The binder covers a largely helical face of an acyl carrier protein from Actinomycetes, where small and hydrophobic side chains lie between charged ones, along with the loops beside it. It is a 126-residue nanobody, numbered sequentially along the chain. All structures and binding effects here are computed, and confirming them would take experiments.

Target sequence: MTTTYGRLVEILARLHDAPADRIRPEATFAELDVDSLTMVEISIRIERDLGVTVADDELRSDLTLAATAVLIEAGLAARPRPLP

Starting nanobody: DVQLVESGGGLVQAGGSLRLSCAASGFTFSDYFMYWGRQAPGKGREWVSGIDHDGGFAAYASSVKGRFTISRDNAKNTLYLQMNNLKPEDTALYYCVKLDVYDDEDTGGLGYTDYWGQGTQVTVSS

This is the structural model for those sequences.
Amino acid sequence: MTTTYGRLVEILARLHDAPADRIRPEATFAELDVDSLTMVEISIRIERDLGVTVADDELRSDLTLAATAVLIEAGLAARPRPLP
Amino acid sequence: DVQLVESGGGLVQAGGSLRLSCAASGFTFSDYFMYWGRQAPGKGREWVSGIDHDGGFAAYASSVKGRFTISRDNAKNTLYLQMNNLKPEDTALYYCVKLDVYDDEDTGGLGYTDYWGQGTQVTVSS
């Protein structure tokens, strides 16, 4: 379990009630019964709590939790950097 | 010691293709998100494409989406970047990058440390 994945699961657990044994990296938001309003709330929390923006058309209910962690990491790594 | 050794760069005409490779050693390659970065002359470093630890999901900068494909072979500790339909603006030193993510206590969000290889030069002539 990566740092990013762990933070995503914390956000999910605050916003959505699912049995702990169903929350796994390979599970999709749709499989966990996350509705569209909660998906928007998750996106807002990712930006606010983790400091990373994931585009609305990228964060979909058919993504696994692991794939979502990768999108978060890509957003983190894509932050602009000045010349060294 | 972390080593990232890029290869496969060169001079190519616009519209051409190149495949970059990165040989990784000194860490458990299959445990890490990896990415390609690049630096054009007189510009800062730019993120290009990243791939998760098992290769199941990849992300791309908008400027390369549809033209570049990242992949990895964890049995060979190798990261790849297939670059098609190359453009003069793709001219840069391309780097293989290992990403270490941590909780940033100063901001409450995520921070990271990254390790960059030496780079391989890609030059696209018009």

In the starting model, binder Phe33 (CDR1), Trp47 (framework), Asp52 and Phe57 (both CDR2) lie along the target helix that carries Val70, Glu73 and Ala77. CDR3 reaches across to target Arg7, Leu50, Leu76 and Arg81. Each mutant is made from and compared with the baseline, meaning the best design so far.

Leu110Phe is predicted to be strongly destabilizing for binding. Binder Leu110, in CDR3, rests against target Thr4, Leu50 and Leu76, and its backbone hydrogen-bonds to that of Leu50. The mutant has no reliable placement on the target, which suggests that a rigid ring fits this hydrophobic spot poorly.

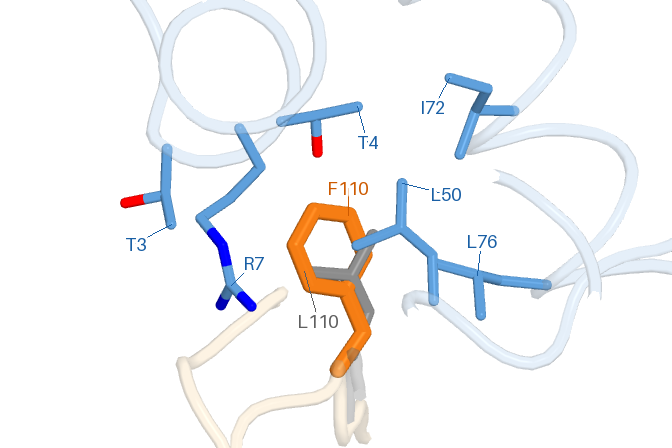
Leu110Phe near target Thr4, Leu50 and Leu76, with the old side chain in gray, the new one in orange and target residues in blue. In every panel, a dashed line is a polar contact in that particular model; some don't hold up in repeat predictions, and the text doesn't count them.

Applied to the baseline, Tyr35Lys disfavors binding in the model. Binder Tyr35, in CDR1, has no consistent target contact, yet lysine leaves the complex poorly defined. The contacts do not explain the loss, although the ring may support neighboring binder residues.

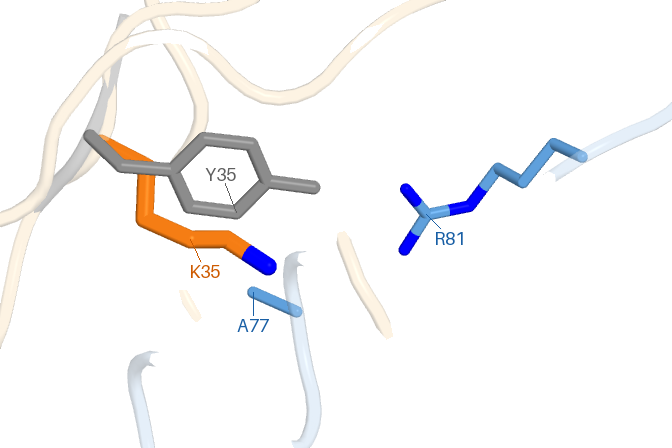
Tyr35Lys overlaid on the earlier pose, with target Ala77 and Arg81.

Gly108Pro is computed to be unfavorable for binding. The backbone of binder Gly108, in CDR3, hydrogen-bonds to target Arg7, and with proline no dependable binding mode emerges. Proline restricts backbone angles and may prevent the loop shape that this bond needs.

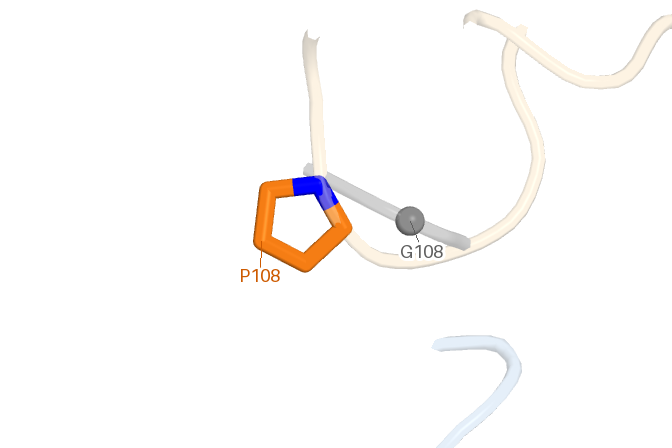
Gly108Pro, with no target residue close enough to be drawn.

With Tyr112Asn on the binder, predicted binding rises above the baseline. This CDR3 tyrosine lies against target Leu76 and Arg81 and hydrogen-bonds to Arg81. Asparagine keeps the Leu76 contact and bonds to Arg79 instead, while binder Leu99 gains contact with target Glu73. A short polar side chain seems to suit this arginine-rich loop, and Asn112 joins the baseline.

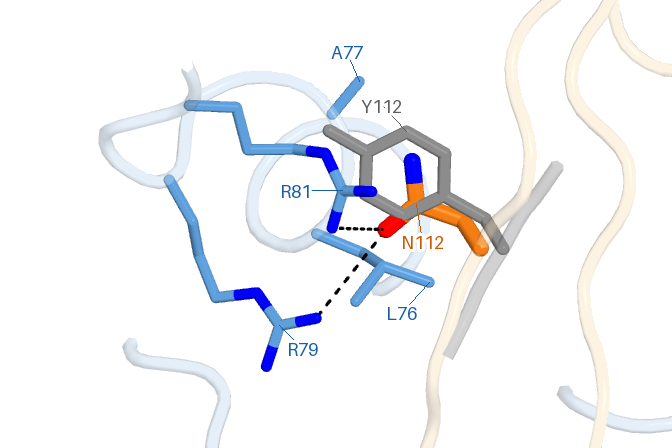
Tyr112Asn beside target Leu76, Arg79 and Arg81.

Leu110Arg, when placed in the baseline, shifts predicted binding sharply for the worse. Binder Leu110 keeps its original contacts here and adds a backbone hydrogen bond to target Arg79. The arginine mutant cannot be placed with confidence, plausibly because a long, charged side chain is a poor substitute between target Leu50 and Leu76.

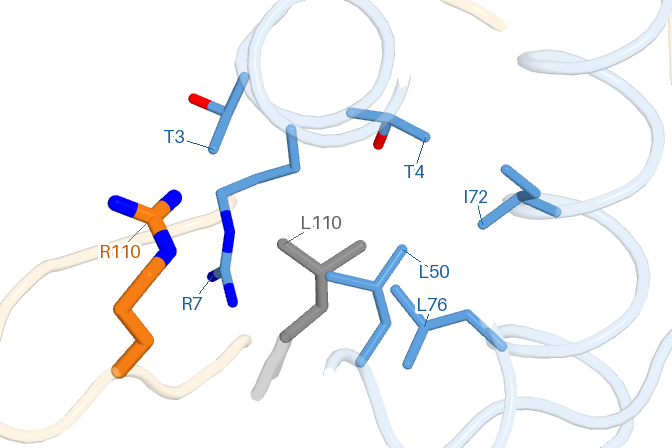
Leu110Arg overlaid on the earlier pose, with target Arg7, Leu50 and Leu76.

For mutant Val101Trp, computed affinity goes down. Binder Val101, in CDR3, touches target Glu73 and Leu76. Tryptophan reaches Thr2, Thr4, Arg7, Leu50 and Leu76, with hydrogen bonds to Thr4 and the Thr2 backbone. However, the binder moves: its Phe33 trades target Glu73 for Ala66 and Ala69, Trp47 leaves Ala78, and Asp52 leaves Val70. The large ring apparently gains its contacts at the expense of the fit along the helix.

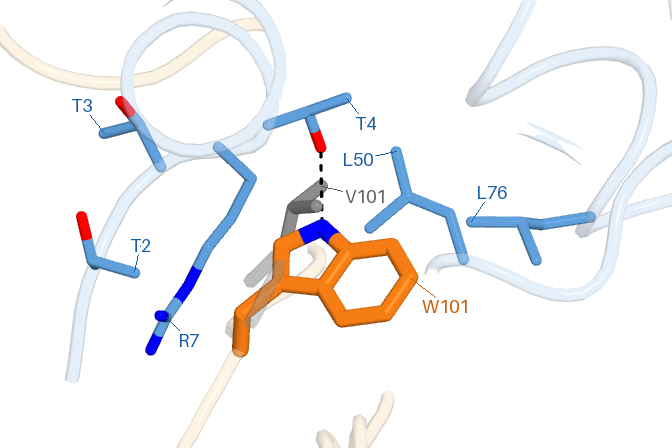
Val101Trp with the old binder overlaid on the new pose, showing target Thr2, Thr4, Arg7, Leu50 and Leu76.

Phe33Met comes out as destabilizing for the modelled complex. Methionine retains the ring's contacts with target Val70 and Glu73 and adds Ala69. Meanwhile binder Tyr35, which rests on target Ala77 in this baseline, switches to Glu73, and binder Asn112 loses target Leu76. A flexible chain may seat the helix less well than a flat ring.

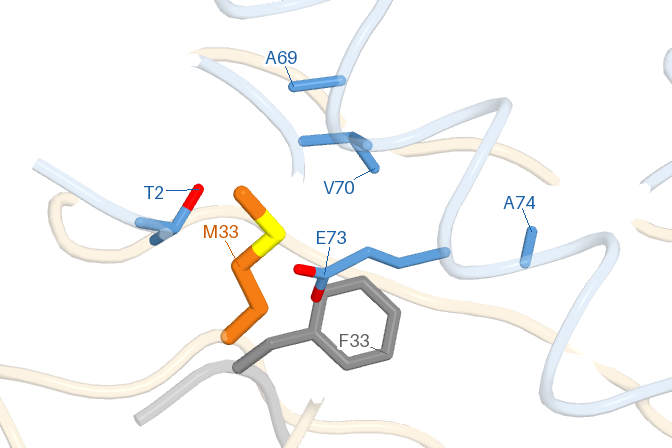
Phe33Met against target Ala69, Val70 and Glu73.

Introduced into the baseline, Gly111Phe heavily disfavors predicted binding. Binder Gly111, in CDR3, only grazes target Leu76 and Arg79, and the mutant finds no convincing position on the target. There may be no room for a ring, or the loop may need glycine's flexibility.

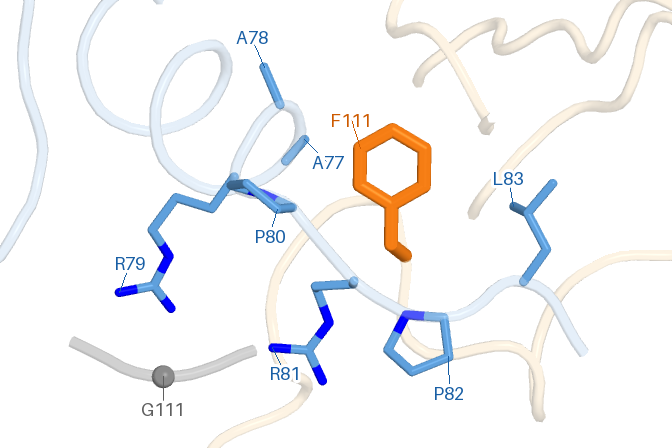
Gly111Phe overlaid on the earlier pose, with the target stretch from Ala77 to Leu83.

Leu110Phe, now in the baseline carrying Asn112, is predicted to be very unfavorable for binding. A defined complex with binder Leu110 against target Thr4, Leu50 and Leu76 again gives way to an uncertain one. The poor tolerance of the ring therefore holds with either residue at binder position 112.

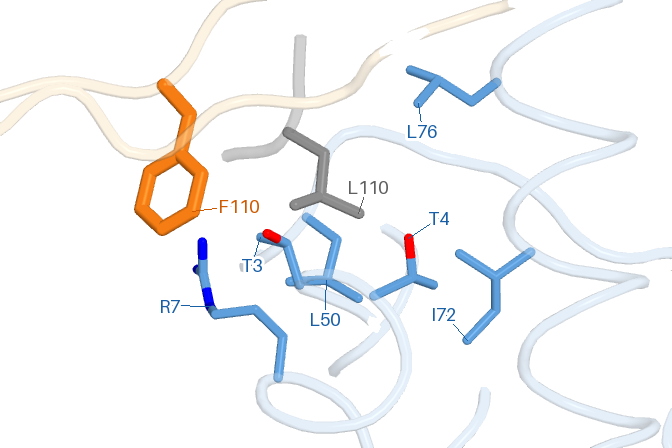
Leu110Phe overlaid on the earlier pose, with target Thr4, Leu50, Ile72 and Leu76.

Tyr102Gly on the binder takes modelled binding far below the baseline. Tyr102, in CDR3, merely brushes target Thr3, so lost contact hardly explains why the mutant's placement becomes unreliable. The tyrosine may help organize the loop, which glycine would loosen.

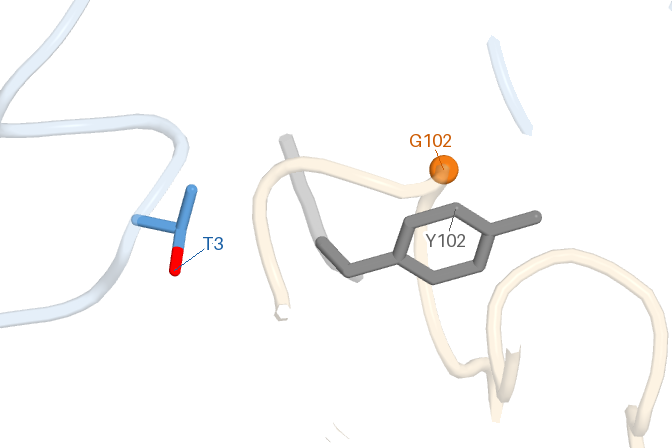
Tyr102Gly overlaid on the earlier pose, beside target Thr3.

Placing Gly109Leu in the baseline shifts predicted binding favorably. Binder Gly109, in CDR3, has only marginal contact with target Arg7, Asp49 and Leu50, whereas leucine settles against Asp49, Leu50 and Gly51. Covering this helix end probably outweighs two losses: binder Leu110 leaves target Thr4, and binder Asn112 leaves target Leu76. Leu109 is carried forward alongside Asn112.

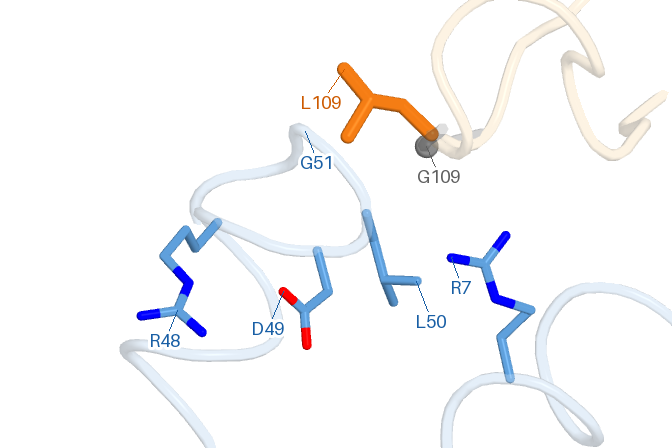
Gly109Leu beside target Asp49, Leu50 and Gly51.

For mutant Asp103Pro, computed affinity drops steeply. Binder Asp103, in CDR3, forms a salt bridge with target Arg7, while proline makes only glancing contact with Thr3 and Arg7. Losing the charge pair is the likely cause, though a stiffer backbone could contribute.

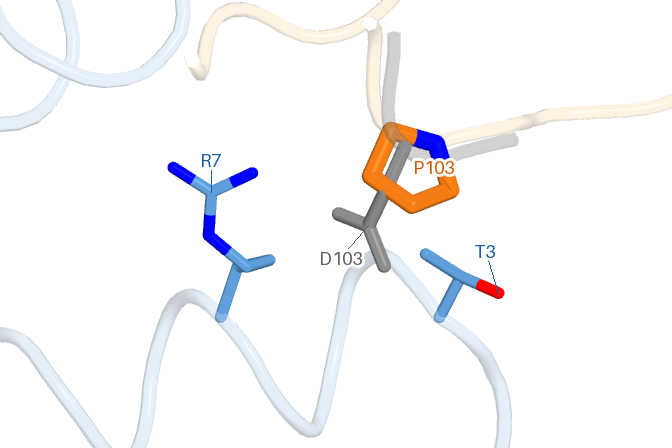
Asp103Pro near target Thr3 and Arg7.

Phe33Leu is expected to be strongly destabilizing for binding. In this baseline, binder Phe33 spans target Val70, Glu73 and Ala74, but leucine reaches only Val70. Binder Trp47 loses target Ala77 and Ala78, and Tyr35 turns from Ala77 to Glu73 as binder Leu99 picks up Ala77. As with methionine, hydrophobicity alone does not seem to replace the ring.

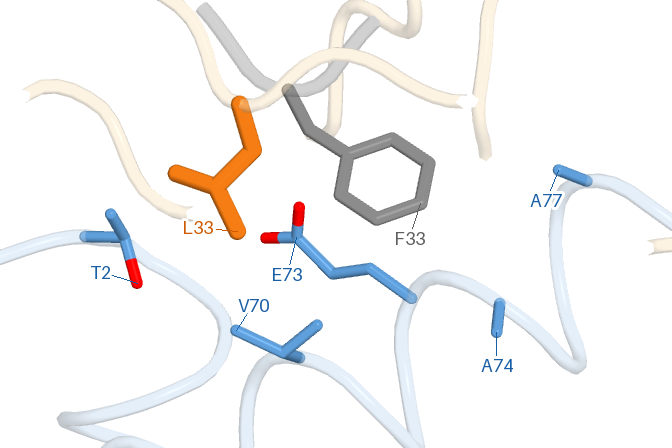
Phe33Leu with target Val70, Glu73 and Ala74.

Applied to the baseline, Leu109His greatly disfavors binding in the model. Histidine keeps leucine's contacts with target Leu50 and Gly51 and hydrogen-bonds to the Arg48 backbone, but gives up Asp49. Farther away, binder Asp52 loses target Val70, Phe57 loses Leu71, and Tyr35 again swaps Ala77 for Glu73. Leucine's aliphatic shape appears more valuable here than the added polar bond.

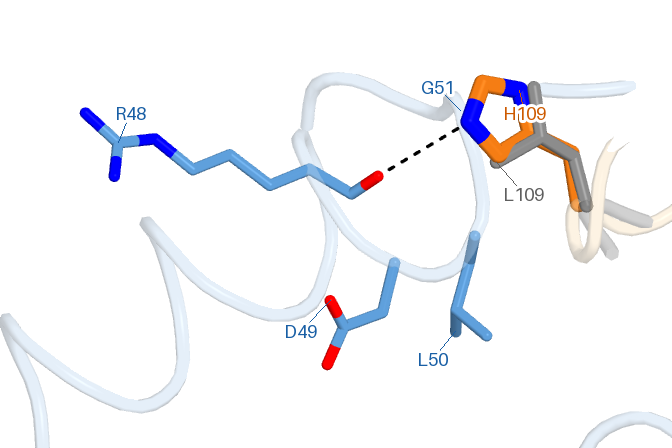
Leu109His beside target Arg48, Asp49, Leu50 and Gly51.

Leu110Asp is computed to be highly unfavorable for binding. It replaces the binder leucine lying between target Leu50 and Leu76 with a short, charged group that is costly to bury, and no trustworthy complex results. Together with phenylalanine and arginine, this suggests a site selective for both shape and hydrophobicity.

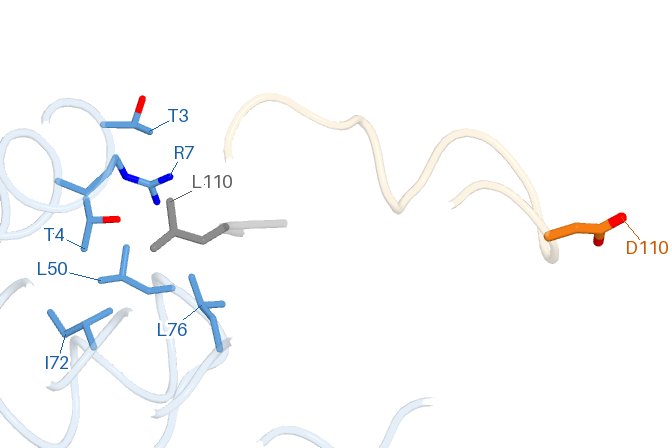
Leu110Asp overlaid on the earlier pose, with target Arg7, Leu50 and Leu76.

With Phe33Lys on the binder, predicted binding falls well below the baseline. Lysine still touches target Val70 and Glu73 and forms a salt bridge with Glu73, but it loses Ala74 and the binder shifts. Binder Trp47 and Tyr35 both leave target Ala77, the latter for Glu73 and Ala74, and binder Asp52 leaves Val70. The charge pair apparently cannot make up for the ring's packing.

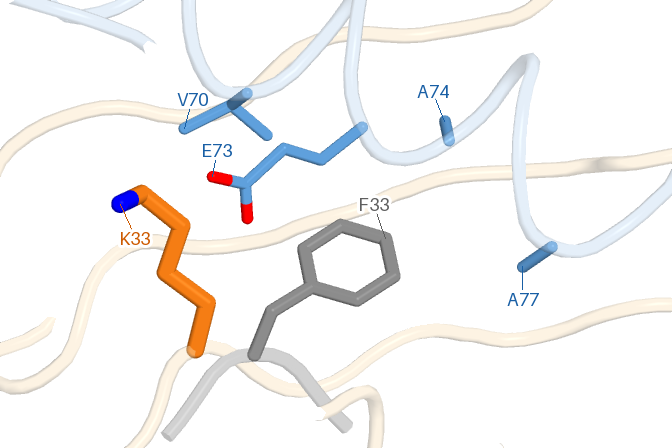
Phe33Lys with target Val70, Glu73, Ala74 and Ala77.

Asn112Tyr, when placed in the baseline, shifts modelled binding unfavorably. The restored tyrosine regains its contacts with target Leu76 and Arg81 but lacks asparagine's hydrogen bond to Arg79. Binder Phe33 gains target Thr2 and Ala69, Asp52 loses Val70, and Tyr35 moves from Ala77 to Glu73. Asparagine is thus preferred with either glycine or leucine at binder position 109.

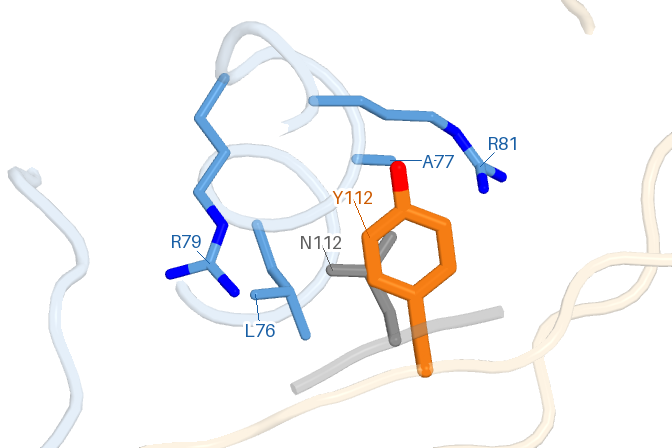
Asn112Tyr beside target Leu76, Arg79 and Arg81.

For mutant Phe57Pro, computed affinity rises by a large margin. Binder Phe57, in CDR2, lies on target Leu63, Ala67, Val70 and Leu71. Proline gives up both leucines, keeps Ala67 and Val70, and adds Ala66. Its compact ring may sit closer to these small helix residues or steady CDR2, though the contacts alone do not account for so large a gain. Pro57 is kept.

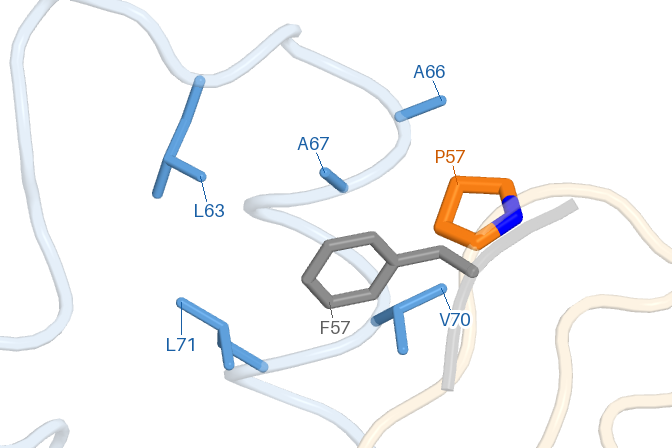
Phe57Pro against target Leu63, Ala66, Ala67, Val70 and Leu71.

The best design overall is Phe57Pro/Gly109Leu/Tyr112Asn, which has a confidently modelled interface and is predicted to bind far better than the starting nanobody.

Final sequence: DVQLVESGGGLVQAGGSLRLSCAASGFTFSDYFMYWGRQAPGKGREWVSGIDHDGGPAAYASSVKGRFTISRDNAKNTLYLQMNNLKPEDTALYYCVKLDVYDDEDTGLLGNTDYWGQGTQVTVSS

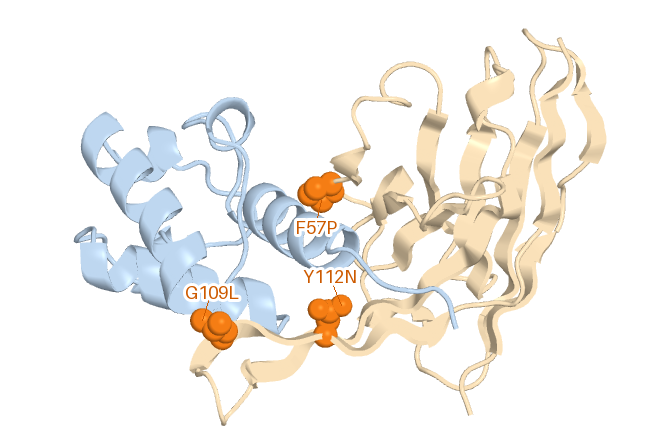
The final complex, with the target in pale blue, the binder in pale orange and the side chains that differ from the start as orange spheres.

Along the target helix from Ala66 to Ala78, the predictions favor close, mostly hydrophobic packing: a compact proline at binder position 57, an aromatic ring at 33 over Val70 and Glu73, and Tyr35 and Trp47 at the alanine-rich end. Around target Leu50 and Leu76, they favor aliphatic side chains, namely binder Val101, Leu109 and Leu110, with the last also pairing its backbone with Leu50.

At the target's arginines, the models favor polar partners. Binder Asp103 and the Gly108 backbone hold Arg7, and Asn112 hydrogen-bonds to both Arg79 and Arg81 in the final design. Framework Gln39, Arg45 and Trp116 also cover the target's tail around Leu83, but no edit tests them.

The predictions argue against charged or aromatic residues at binder position 110, bulky rings at 101 or 111, proline at 103 or 108, and replacing Tyr35 with lysine or Tyr102 with glycine, even where direct contact is slight. They also give little reward to a new hydrogen bond or salt bridge that comes with disturbed packing along the target helix.